# Designing a binder for an ATP-cone domain-containing protein, round by round

The target is an ATP-cone domain-containing protein.

Target sequence: MPKTVIKKDGRKEPFIKEKIVVSAVKSGASVEVARDIAEKIEEHPKDEIKTLWIRKQVSDELKLHNPDWLKRWYSYDKNVKRLHKYGY

Starting binder sequence: SENGLTKEDYRELDRVYSSIAGNPGPSDEEVLDFLQVRFKALKKQGSPKARKQIRETYEIARNMAKHISPSDPVAKKYDELLAEIERELQ

This is the structural model for those sequences.
């Protein structure tokens, strides 16, 4: 079960699954889906995990649910489609 | 307007969504900013769907607050957001 996240520059921060939930919701996922993704990552057996590994796990899960969420995860969409999909 | 959201509301939502998309480790304050803007927008919508999403937003804010040191200045801001949402849900 992860307790520590290792950032790209080597810094260590606490693992807080709710930050993964927020990041997935920002990409367009429902809270239910975002929580499922975060819980799968929390089930990983290692105490320390890398931010880059988390990013890959989230991107793989988003792709399975909706490729448009994956697109928003990696890049900013300049039109207002992100706001429309978020329910505004 | 019918949905209660102004052009400024949409621009503010776009700003906070753009700032941390694809980042699995936003700061505590970046999360707070997102939750505040989300709550404000959902409150203006006023639908049963928006009310469910307000409850979900409350749960996220509560879970974040558990991880924040009481000595961190942002802790009071999370407490204020939680109280504000509680009043809306009463």
């Amino acid at each position: 079960m992860p307790k520590t996240v290792i950032k790209k520059d080597g810094r260590k921060e606490p693992f807080i699954k709710e930050k993964i939930v927020v990041s997935a919701v920002k990409s367009g996922a429902s809270v239910e889906v975002a929580r499922d993704i975060a819980e799968k990552i929390e089930e990983h057996p290692k105490d320390e995990i890398k931010t880059l590994w988390i990013r890959k796990q989230v991107s793989d899960e988003l792709k399975l649910h909706n490729p448009d969420w994956l697109k928003r995860w990696y890049s900013y969409d300049k039109n207002v489609k992100r706001l429309h999909k978020y329910g505004y | 307007s019918e949905n209660g959201l102004t052009k400024e509301d949409y621009r503010e939502l776009d700003r906070v969504y753009s700032s941390i998309a694809g980042n699995p480790g936003p700061s505590d304050e970046e999360v707070l900013d997102f939750l505040q803007v989300r709550f404000k927008a959902l409150k203006k919508q006023g639908s049963p769907k928006a009310r469910k999403q307000i409850r979900e937003t409350y749960e996220i804010a509560r879970n974040m607050a558990k991880h924040i040191s009481p000595s961190d200045p942002v802790a009071k801001k999370y407490d204020e957001l939680l109280a504000e949402i509680e009043r809306e849900l009463q």

Every structure and every binding outcome described here is computed, not measured, and none should be taken as an experimental result.

## Round 1: F to M at position 34

Q: Explain whether the binder gains or loses affinity for the target when F becomes M at position 34, compared with the working design.

A: It is predicted to lose affinity, and by a large margin, so F34 stays. This residue sits on the binder's helix 2, where its ring rests against V22, V25 and K26 of the target. The model cannot place M34 dependably, so its new contacts are unknown. Methionine is also greasy, so hydrophobicity alone may not be enough here; the loss of a flat aromatic ring is a plausible reason.

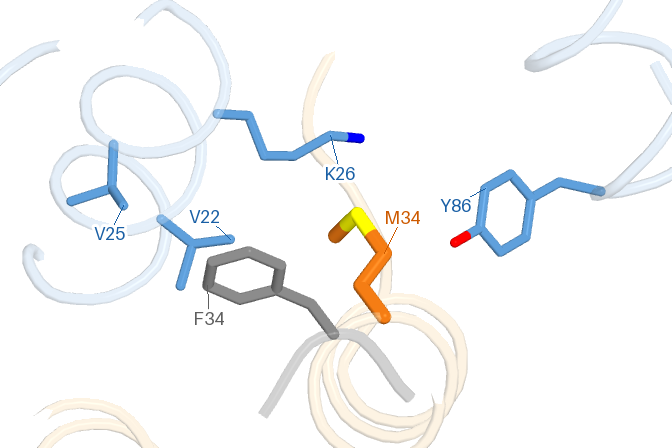
F to M at position 34, old side chain gray and new one orange, with target residues V22, V25, K26 and Y86 in blue. Here and below, any dashes link polar atoms that lie close in one sampled model; the description keeps to bonds found in a majority of the models.

## Round 2: A to V at position 21, with E to G at position 56

Q: What's the likely effect of changing A to V at position 21 and E to G at position 56 together?

A: Likely a large loss in binding, by the model's estimate, and the working design keeps A21 and E56. A21 lies in the loop after helix 1 and only grazes the target's R72 and W73; as valine it grazes S23 instead. On helix 3, E56 rests against the target's V31, and glycine, with no side chain, leaves only a faint touch. That lost contact may contribute, but the binder also shifts, and P24 loses its contact with the target's R55. The pair cannot be separated here.

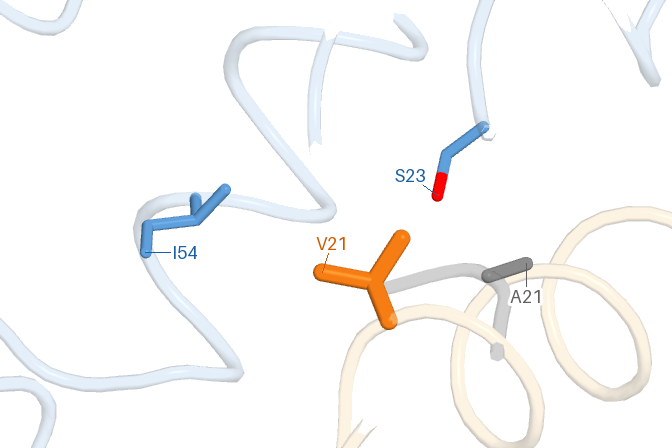
A to V at position 21, with the old binder laid onto the new pose and target residues S23 and I54 drawn.

## Round 3: N to S at position 23, with N to W at position 63

Q: My supervisor asked me to check this, so I would be grateful for your help: is the version with N to S at position 23 and N to W at position 63 a better binder than the working design?

A: No, it's predicted to be a much poorer binder, and both asparagines are kept. In the loop, N23 uses its backbone to hydrogen-bond the target's S23. On helix 3, N63 hydrogen-bonds the target's E18 and lies against it. Neither new residue has a dependable modelled position. Tryptophan is far larger than asparagine, so crowding near E18 is possible, but this round cannot say which substitution does the harm.

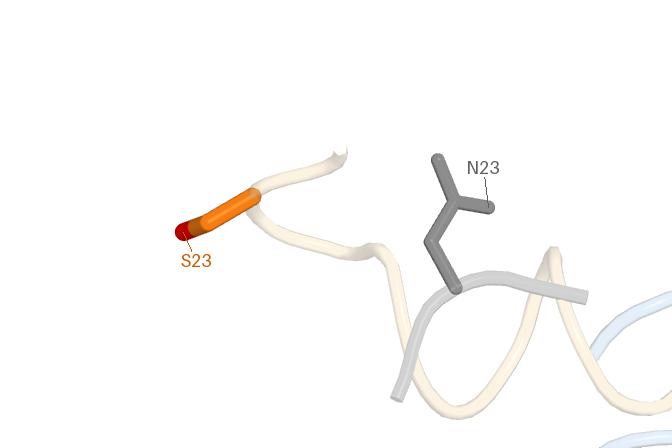
N to S at position 23, with the variant laid onto the earlier design's pose and no target residue close enough to be drawn.

## Round 4: E to A at position 56

Q: What does E to A at position 56 do to the strength of the complex?

A: It weakens it considerably, according to the prediction, so E56 remains. The contacts do not explain why: A56 still rests against the target's V31, and D14 on the binder even picks up a contact with the target's V80. What has gone is a long, negatively charged side chain, and its charge may matter in a way the contact list does not capture.

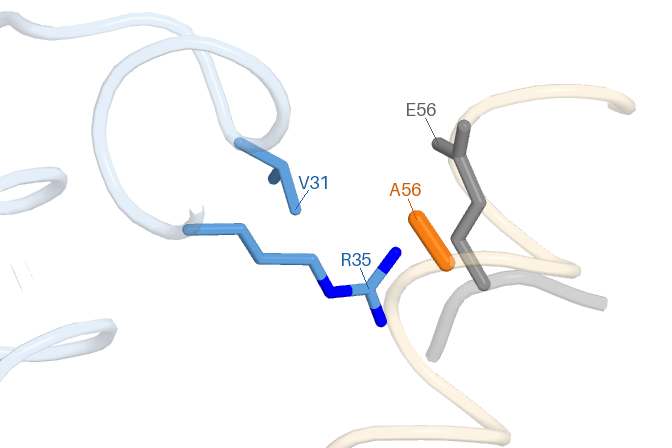
E to A at position 56 on the binder, beside target residues V31 and R35.

## Round 5: V to W at position 16, with I to D at position 60

Q: In what direction, if any, would V to W at position 16 plus I to D at position 60 move binding to the target?

A: Downward, and far, in the model's view; V16 and I60 are retained. V16, on helix 1, hydrogen-bonds the target's K26 through its backbone, while W16 rests on the target's W73. On helix 3, I60 nestles against E18, V21 and V31 of the target. D60 gains a salt bridge with the target's R35 but puts a negative charge near E18, which is also negative. That repulsion is a likely cost, though the whole binder moves and the W16 substitution may share the blame.

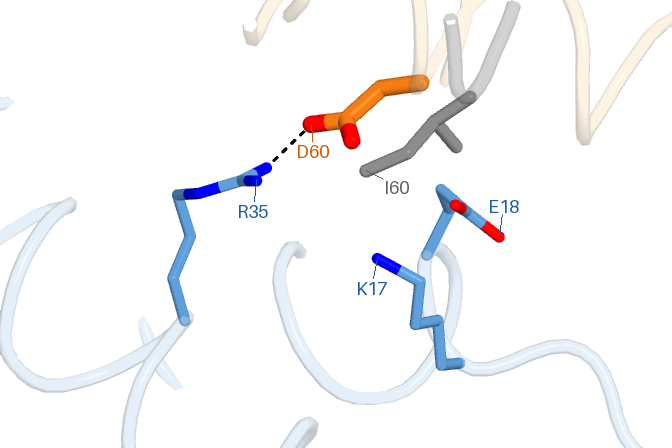
I to D at position 60, with the old binder laid onto the new pose and target residues K17, E18 and R35 shown.

## Round 6: P to L at position 24, with S to Q at position 27

Q: Can P to L at position 24 combined with S to Q at position 27 be regarded as beneficial for engagement of the target?

A: No, it is predicted to be detrimental, and the working design does not change. P24 is a loop residue touching four target residues: T51, I54, R55 and W73. L24 holds none of them steadily, even though leucine is hydrophobic too. Losing that patch is the likeliest reason. S27, in the same loop, merely brushes the target's K19, and Q27 adds only a light touch on E13, so its part is unclear.

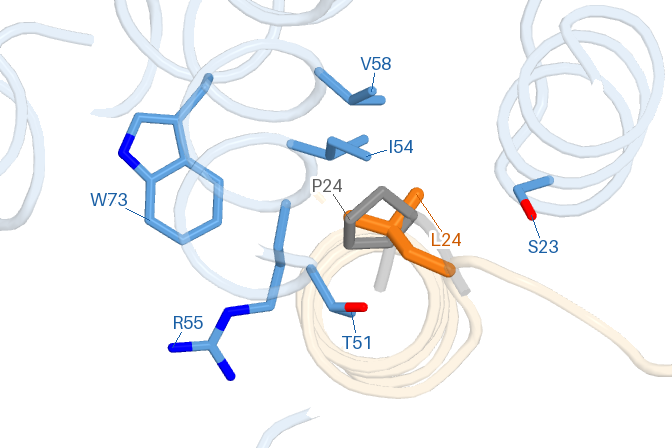
P to L at position 24, surrounded by target residues S23, T51, I54, R55, V58 and W73.

## Round 7: E to V at position 56

Q: Explain whether the variant with E to V at position 56 gains or loses affinity for the target compared with the working design.

A: It loses affinity, with a large predicted drop, so E56 stays once more. Valine might seem a natural partner for the target's V31, which E56 touches from helix 3, yet the model cannot settle V56 in a reliable position. Glycine, alanine and valine at this position all remove the same negative charge, which makes that charge the leading suspect, though not a proven one.

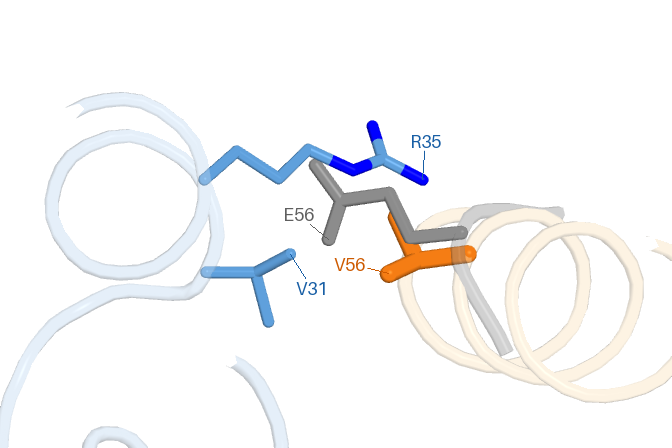
E to V at position 56, with target residues V31 and R35 nearby.

## Round 8: S to W at position 27, with V to L at position 31

Q: What's the likely effect of S to W at position 27 together with V to L at position 31?

A: Likely a large loss in binding, on the model's reckoning, and S27 and V31 both remain. S27 is a small loop residue lightly touching the target's K19; V31, at helix 2, rests against the target's V22. Neither replacement has a trustworthy modelled position. Both are bulkier than what they replace, so a poorer fit is plausible, but the two effects cannot be told apart.

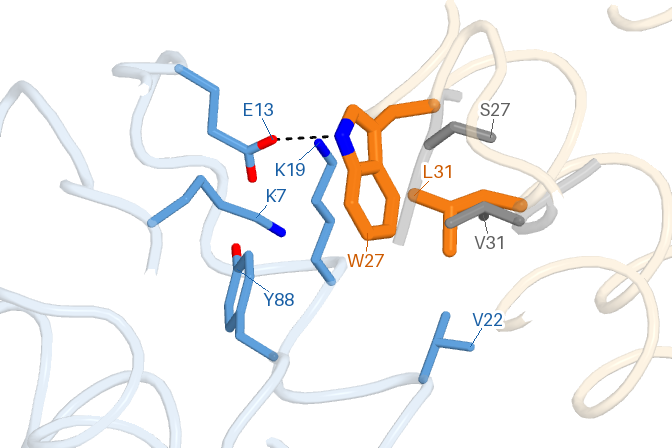
S to W at position 27 and V to L at position 31, near target residues K7, E13, K19, V22 and Y88.

## Round 9: A to D at position 21, with I to Y at position 60

Q: My supervisor asked me to check another one: is the binder with A to D at position 21 and I to Y at position 60 better than the working design?

A: No, it's a much poorer binder by prediction, and A21 and I60 are kept. A21 barely meets the target's R72 and W73, whereas I60 fills a spot beside E18, V21 and V31. The new side chains cannot be placed with confidence. Tyrosine is larger than isoleucine and carries a polar hydroxyl, so it may suit that mostly greasy spot less well, but D21 could also be responsible.

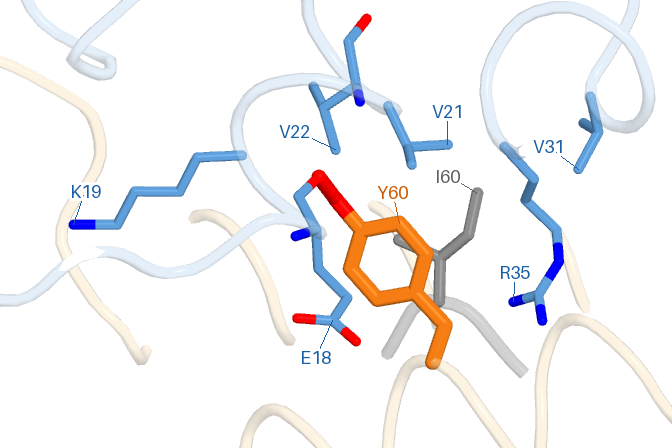
I to Y at position 60, with target residues E18, K19, V21, V22, V31 and R35.

## Round 10: P to L at position 26

Q: What does P to L at position 26 do to the strength of the complex?

A: Nothing notable is expected, so the working design keeps P26. This loop residue hydrogen-bonds the target's K19 through its backbone, and L26 keeps that bond. The side chain trades its contact with K19 for new ones with V22 and S23 of the target. One hydrophobic side chain replaces another, which may be why the balance holds, even though the binder shifts and G22 loses a backbone bond to the target's W73.

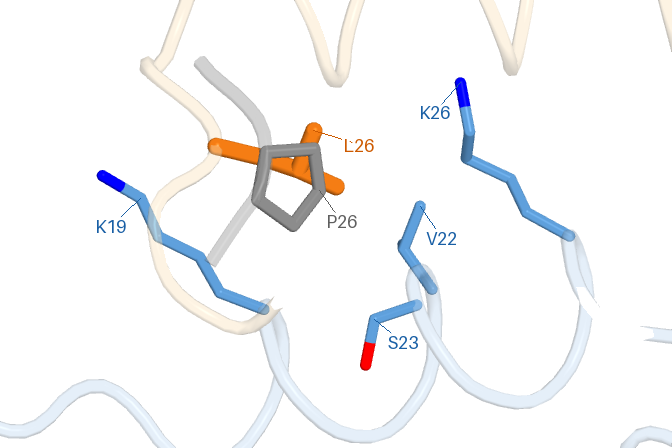
P to L at position 26, facing target residues K19, V22, S23 and K26.

## Round 11: L to Q at position 13, with R to E at position 38

Q: In what direction, if any, would L to Q at position 13 and R to E at position 38 move binding to the target?

A: Sharply downward, the model predicts, leaving L13 and R38 in place. L13, on helix 1, rests against the target's Y88. R38, on helix 2, lightly touches V25, V31 and Y88. One substitution swaps a greasy side chain for a polar one and the other reverses a charge. Either could hurt, but neither new residue is placed reliably, so the cause stays open.

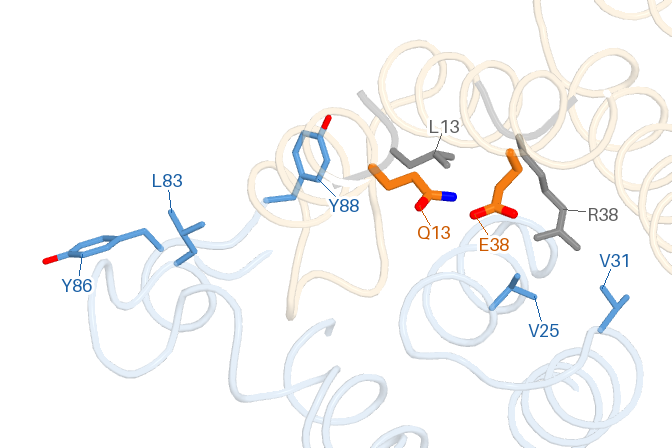
L to Q at position 13 and R to E at position 38, with target residues V25, V31, L83, Y86 and Y88.

## Round 12: G to H at position 25

Q: Can G to H at position 25 be regarded as beneficial for engagement of the target?

A: Yes, it is predicted to be beneficial, and H25 joins the working design. Glycine has no side chain, and G25 only grazes the target's K7 from its loop. H25 reaches V5, E13, F15, I16 and K19. Its side chain hydrogen-bonds E13 and the backbone of I16, while its own backbone bonds to K7. A ring that can both stack and hydrogen-bond, filling a place that was empty, is the likely source of the gain.

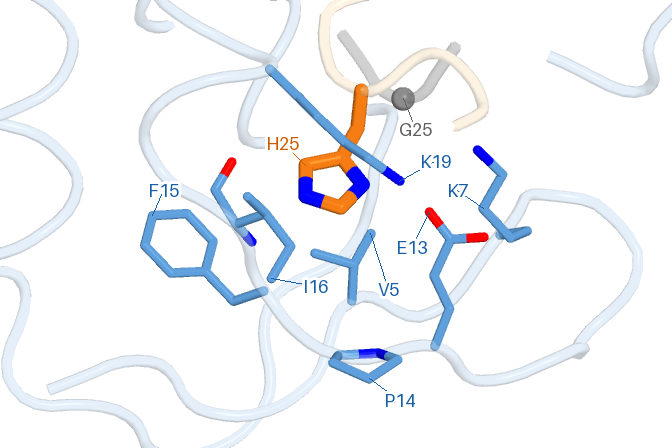
G to H at position 25, among target residues V5, K7, E13, P14, F15, I16 and K19.

## Round 13: G to F at position 22, with N to S at position 63

Q: Explain whether adding G to F at position 22 and N to S at position 63 makes the binder gain or lose affinity compared with the working design, which now carries H25.

A: Neither; affinity is predicted to be about the same, so G22 and N63 stay. In the loop, G22 hydrogen-bonds the target's R55 through its backbone; F22 gives that up and lies against R55 and V58. On helix 3, S63 still hydrogen-bonds E18, as N63 does. Serine is small and polar, which may be enough for that role. Elsewhere contacts are both won and lost, in keeping with an even result.

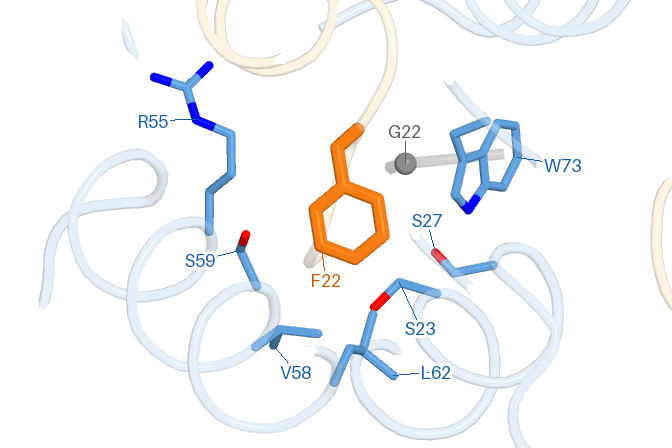
G to F at position 22, with target residues S23, S27, R55, V58, S59, L62 and W73.

## Round 14: N to S at position 23, with S to T at position 27

Q: What's the likely effect of N to S at position 23 and S to T at position 27?

A: Likely no real change, as modelled, and the working design stands. In its current pose, N23 makes only light contacts with the target, at K7, S23, T51 and W73, and S23 on the binder is similarly light. T27 brushes K19 just as S27 does. Both swaps keep small, polar side chains, a reasonable explanation for the tie.

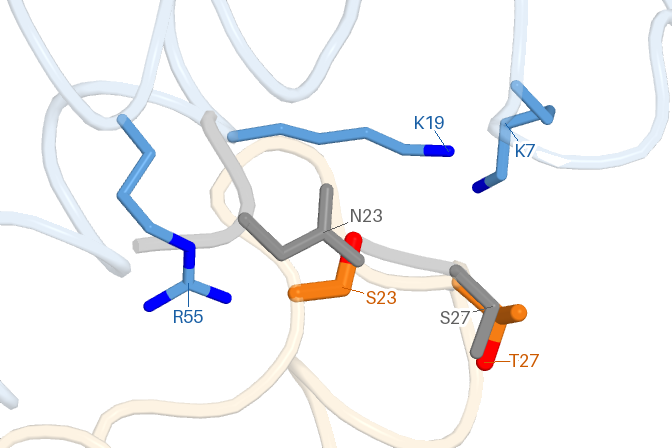
N to S at position 23 and S to T at position 27, with the old binder laid onto the new pose and target residues K7, K19 and R55.

## Round 15: A to P at position 21, with D to H at position 28

Q: A colleague wants this checked: is the version with A to P at position 21 and D to H at position 28 a better binder than the working design?

A: Yes, it's predicted to be the better binder, and P21 and H28 are both carried forward alongside H25. The contacts offer only a partial account. D28, on helix 2, gives up a salt bridge with the target's K19, and H28 just grazes K19 and I16. P21 barely touches W73, as A21 did. However, the binder shifts and its P24 now rests on W73, which may help. The two substitutions came together, so neither earns the credit alone.

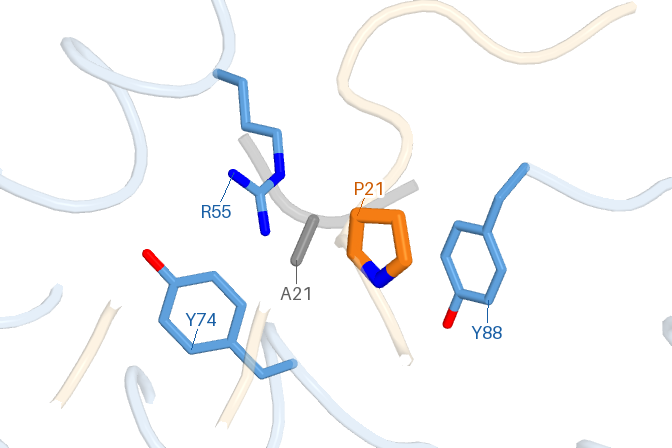
A to P at position 21, with the old binder laid onto the new pose and target residues R55, Y74 and Y88.

## Round 16: F to N at position 34

Q: What does F to N at position 34 do to the strength of the complex?

A: It weakens it, according to the model, so F34 is retained. Against V22, V25 and K26 of the target, the phenylalanine makes firm contact; N34 only skims V22 and K26. Asparagine is smaller and polar, a likely mismatch for a mainly hydrophobic patch. R38 on the binder moves onto V25, but that does not make up the difference.

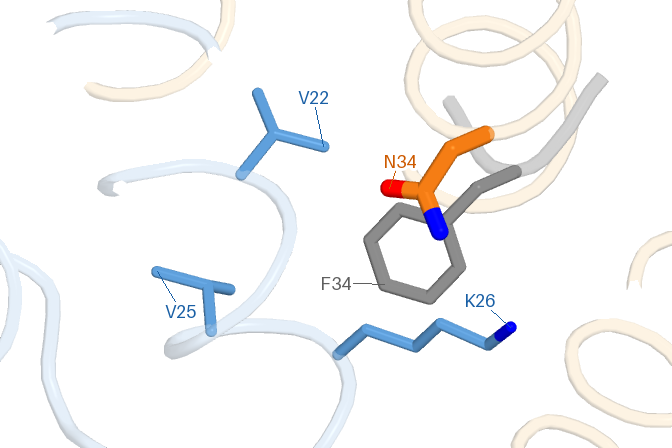
F to N at position 34, with target residues V22, V25 and K26.

## Round 17: L to K at position 5, with Y to P at position 17

Q: In what direction, if any, would L to K at position 5 and Y to P at position 17 move binding to the target?

A: No direction; it is predicted to stay put, and L5 and Y17 remain. In the current pose, neither the loop residue L5 nor helix 1's Y17 holds the target steadily, and their replacements don't either. That probably explains the tie. Proline often disturbs a helix, so the prediction of equal binding deserves some caution.

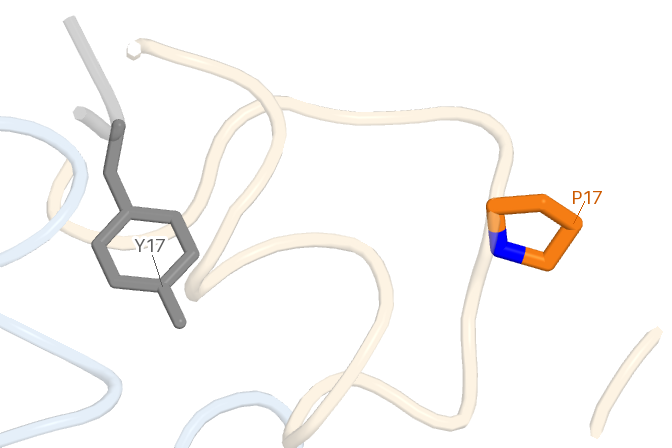
Y to P at position 17, with the old binder laid onto the new pose and no target residue close enough to be drawn.

## Round 18: S to Q at position 19, with L to D at position 42

Q: Can S to Q at position 19 with L to D at position 42 be regarded as beneficial for engagement of the target?

A: No, it is predicted to be detrimental, and S19 and L42 stay. Neither original residue steadily touches the target. D42, on helix 2, gains a hydrogen bond to Y88, and L5 and Y10 of the binder also move onto Y88. Meanwhile I60 loses its contact with the target's V31. That loss may matter, but the contacts do not settle why the total falls.

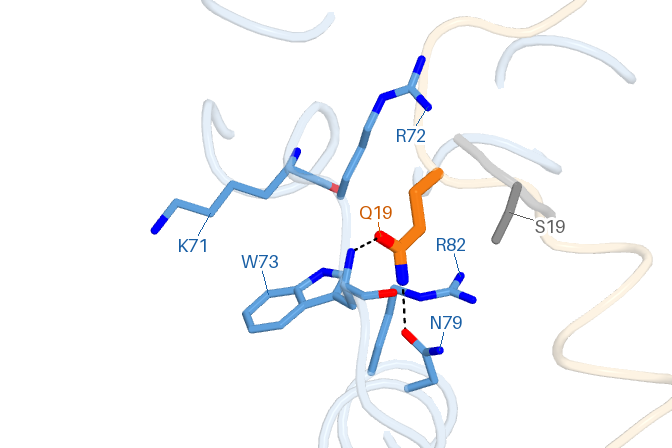
S to Q at position 19, with the old binder laid onto the new pose and target residues K71, R72, W73, N79 and R82.

## Round 19: F to W at position 34

Q: Explain whether the variant with F to W at position 34 gains or loses affinity for the target compared with the working design.

A: Neither; affinity is predicted to be conserved, and F34 stays. W34 rests on the same three target residues, V22, V25 and K26. Tryptophan is also a large aromatic, which probably lets it do the same job. Methionine and asparagine, which lack an aromatic ring, both fare worse here.

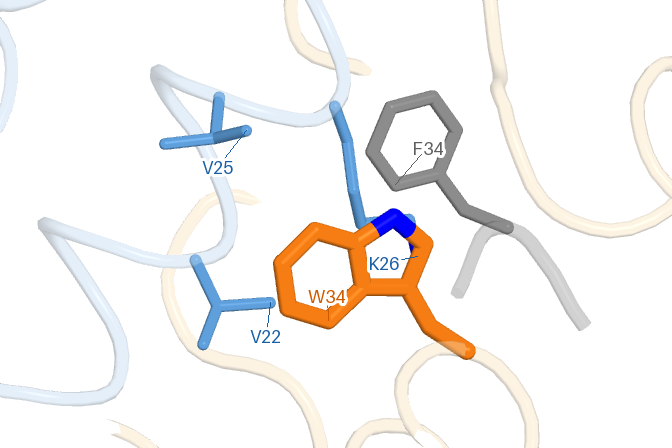
F to W at position 34, with target residues V22, V25 and K26.

## The final design

The best design overall is the one reached in round 15. It differs from the start by three substitutions, A to P at position 21, G to H at position 25 and D to H at position 28, and is predicted to bind far better than the start.

Final binder sequence: SENGLTKEDYRELDRVYSSIPGNPHPSHEEVLDFLQVRFKALKKQGSPKARKQIRETYEIARNMAKHISPSDPVAKKYDELLAEIERELQ

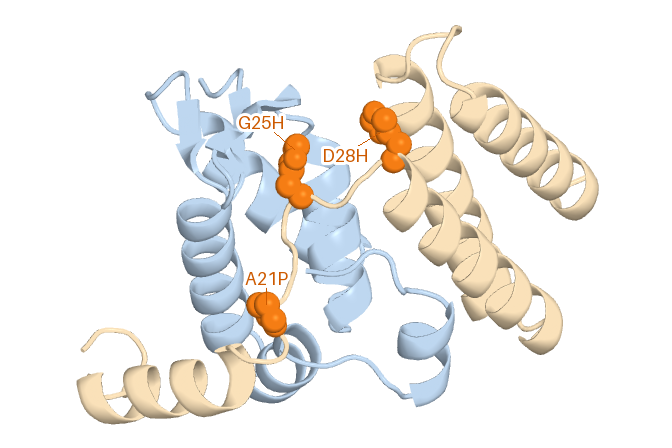
The whole final complex, target in pale blue and binder in pale orange, with the side chains that differ from the start as orange spheres.

## What this target wants from a binder

The predictions favor a large aromatic at position 34, set against the target's V22, V25 and K26. Phenylalanine and tryptophan serve equally; methionine and asparagine do not.

They favor glutamate at position 56, beside V31. Alanine and valine each cost a great deal alone, and glycine did in a pair. The reason is uncertain, but keeping the negative charge is the cautious choice.

At position 25, a histidine that can hydrogen-bond E13 and the backbone of I16 is the clearest single gain. Proline at 21 and histidine at 28 are favored only as a pair. Their success despite a lost salt bridge to K19 suggests that one charge pair need not decide the outcome.

Isoleucine at position 60 suits the spot formed by E18, V21 and V31, and proline at 24 suits T51, I54, R55 and W73. The alternatives tried there did worse, though always alongside a second substitution. Position 63 seems to want a small polar residue near E18: serine was tolerated in a pair, while tryptophan appeared in a much weaker one.

Position 26 accepts proline or leucine, and position 23 appears to accept serine. What to avoid, on these predictions, is trading away the aromatic at 34 or the charge at 56, and, more tentatively, placing an acid at 60 near E18.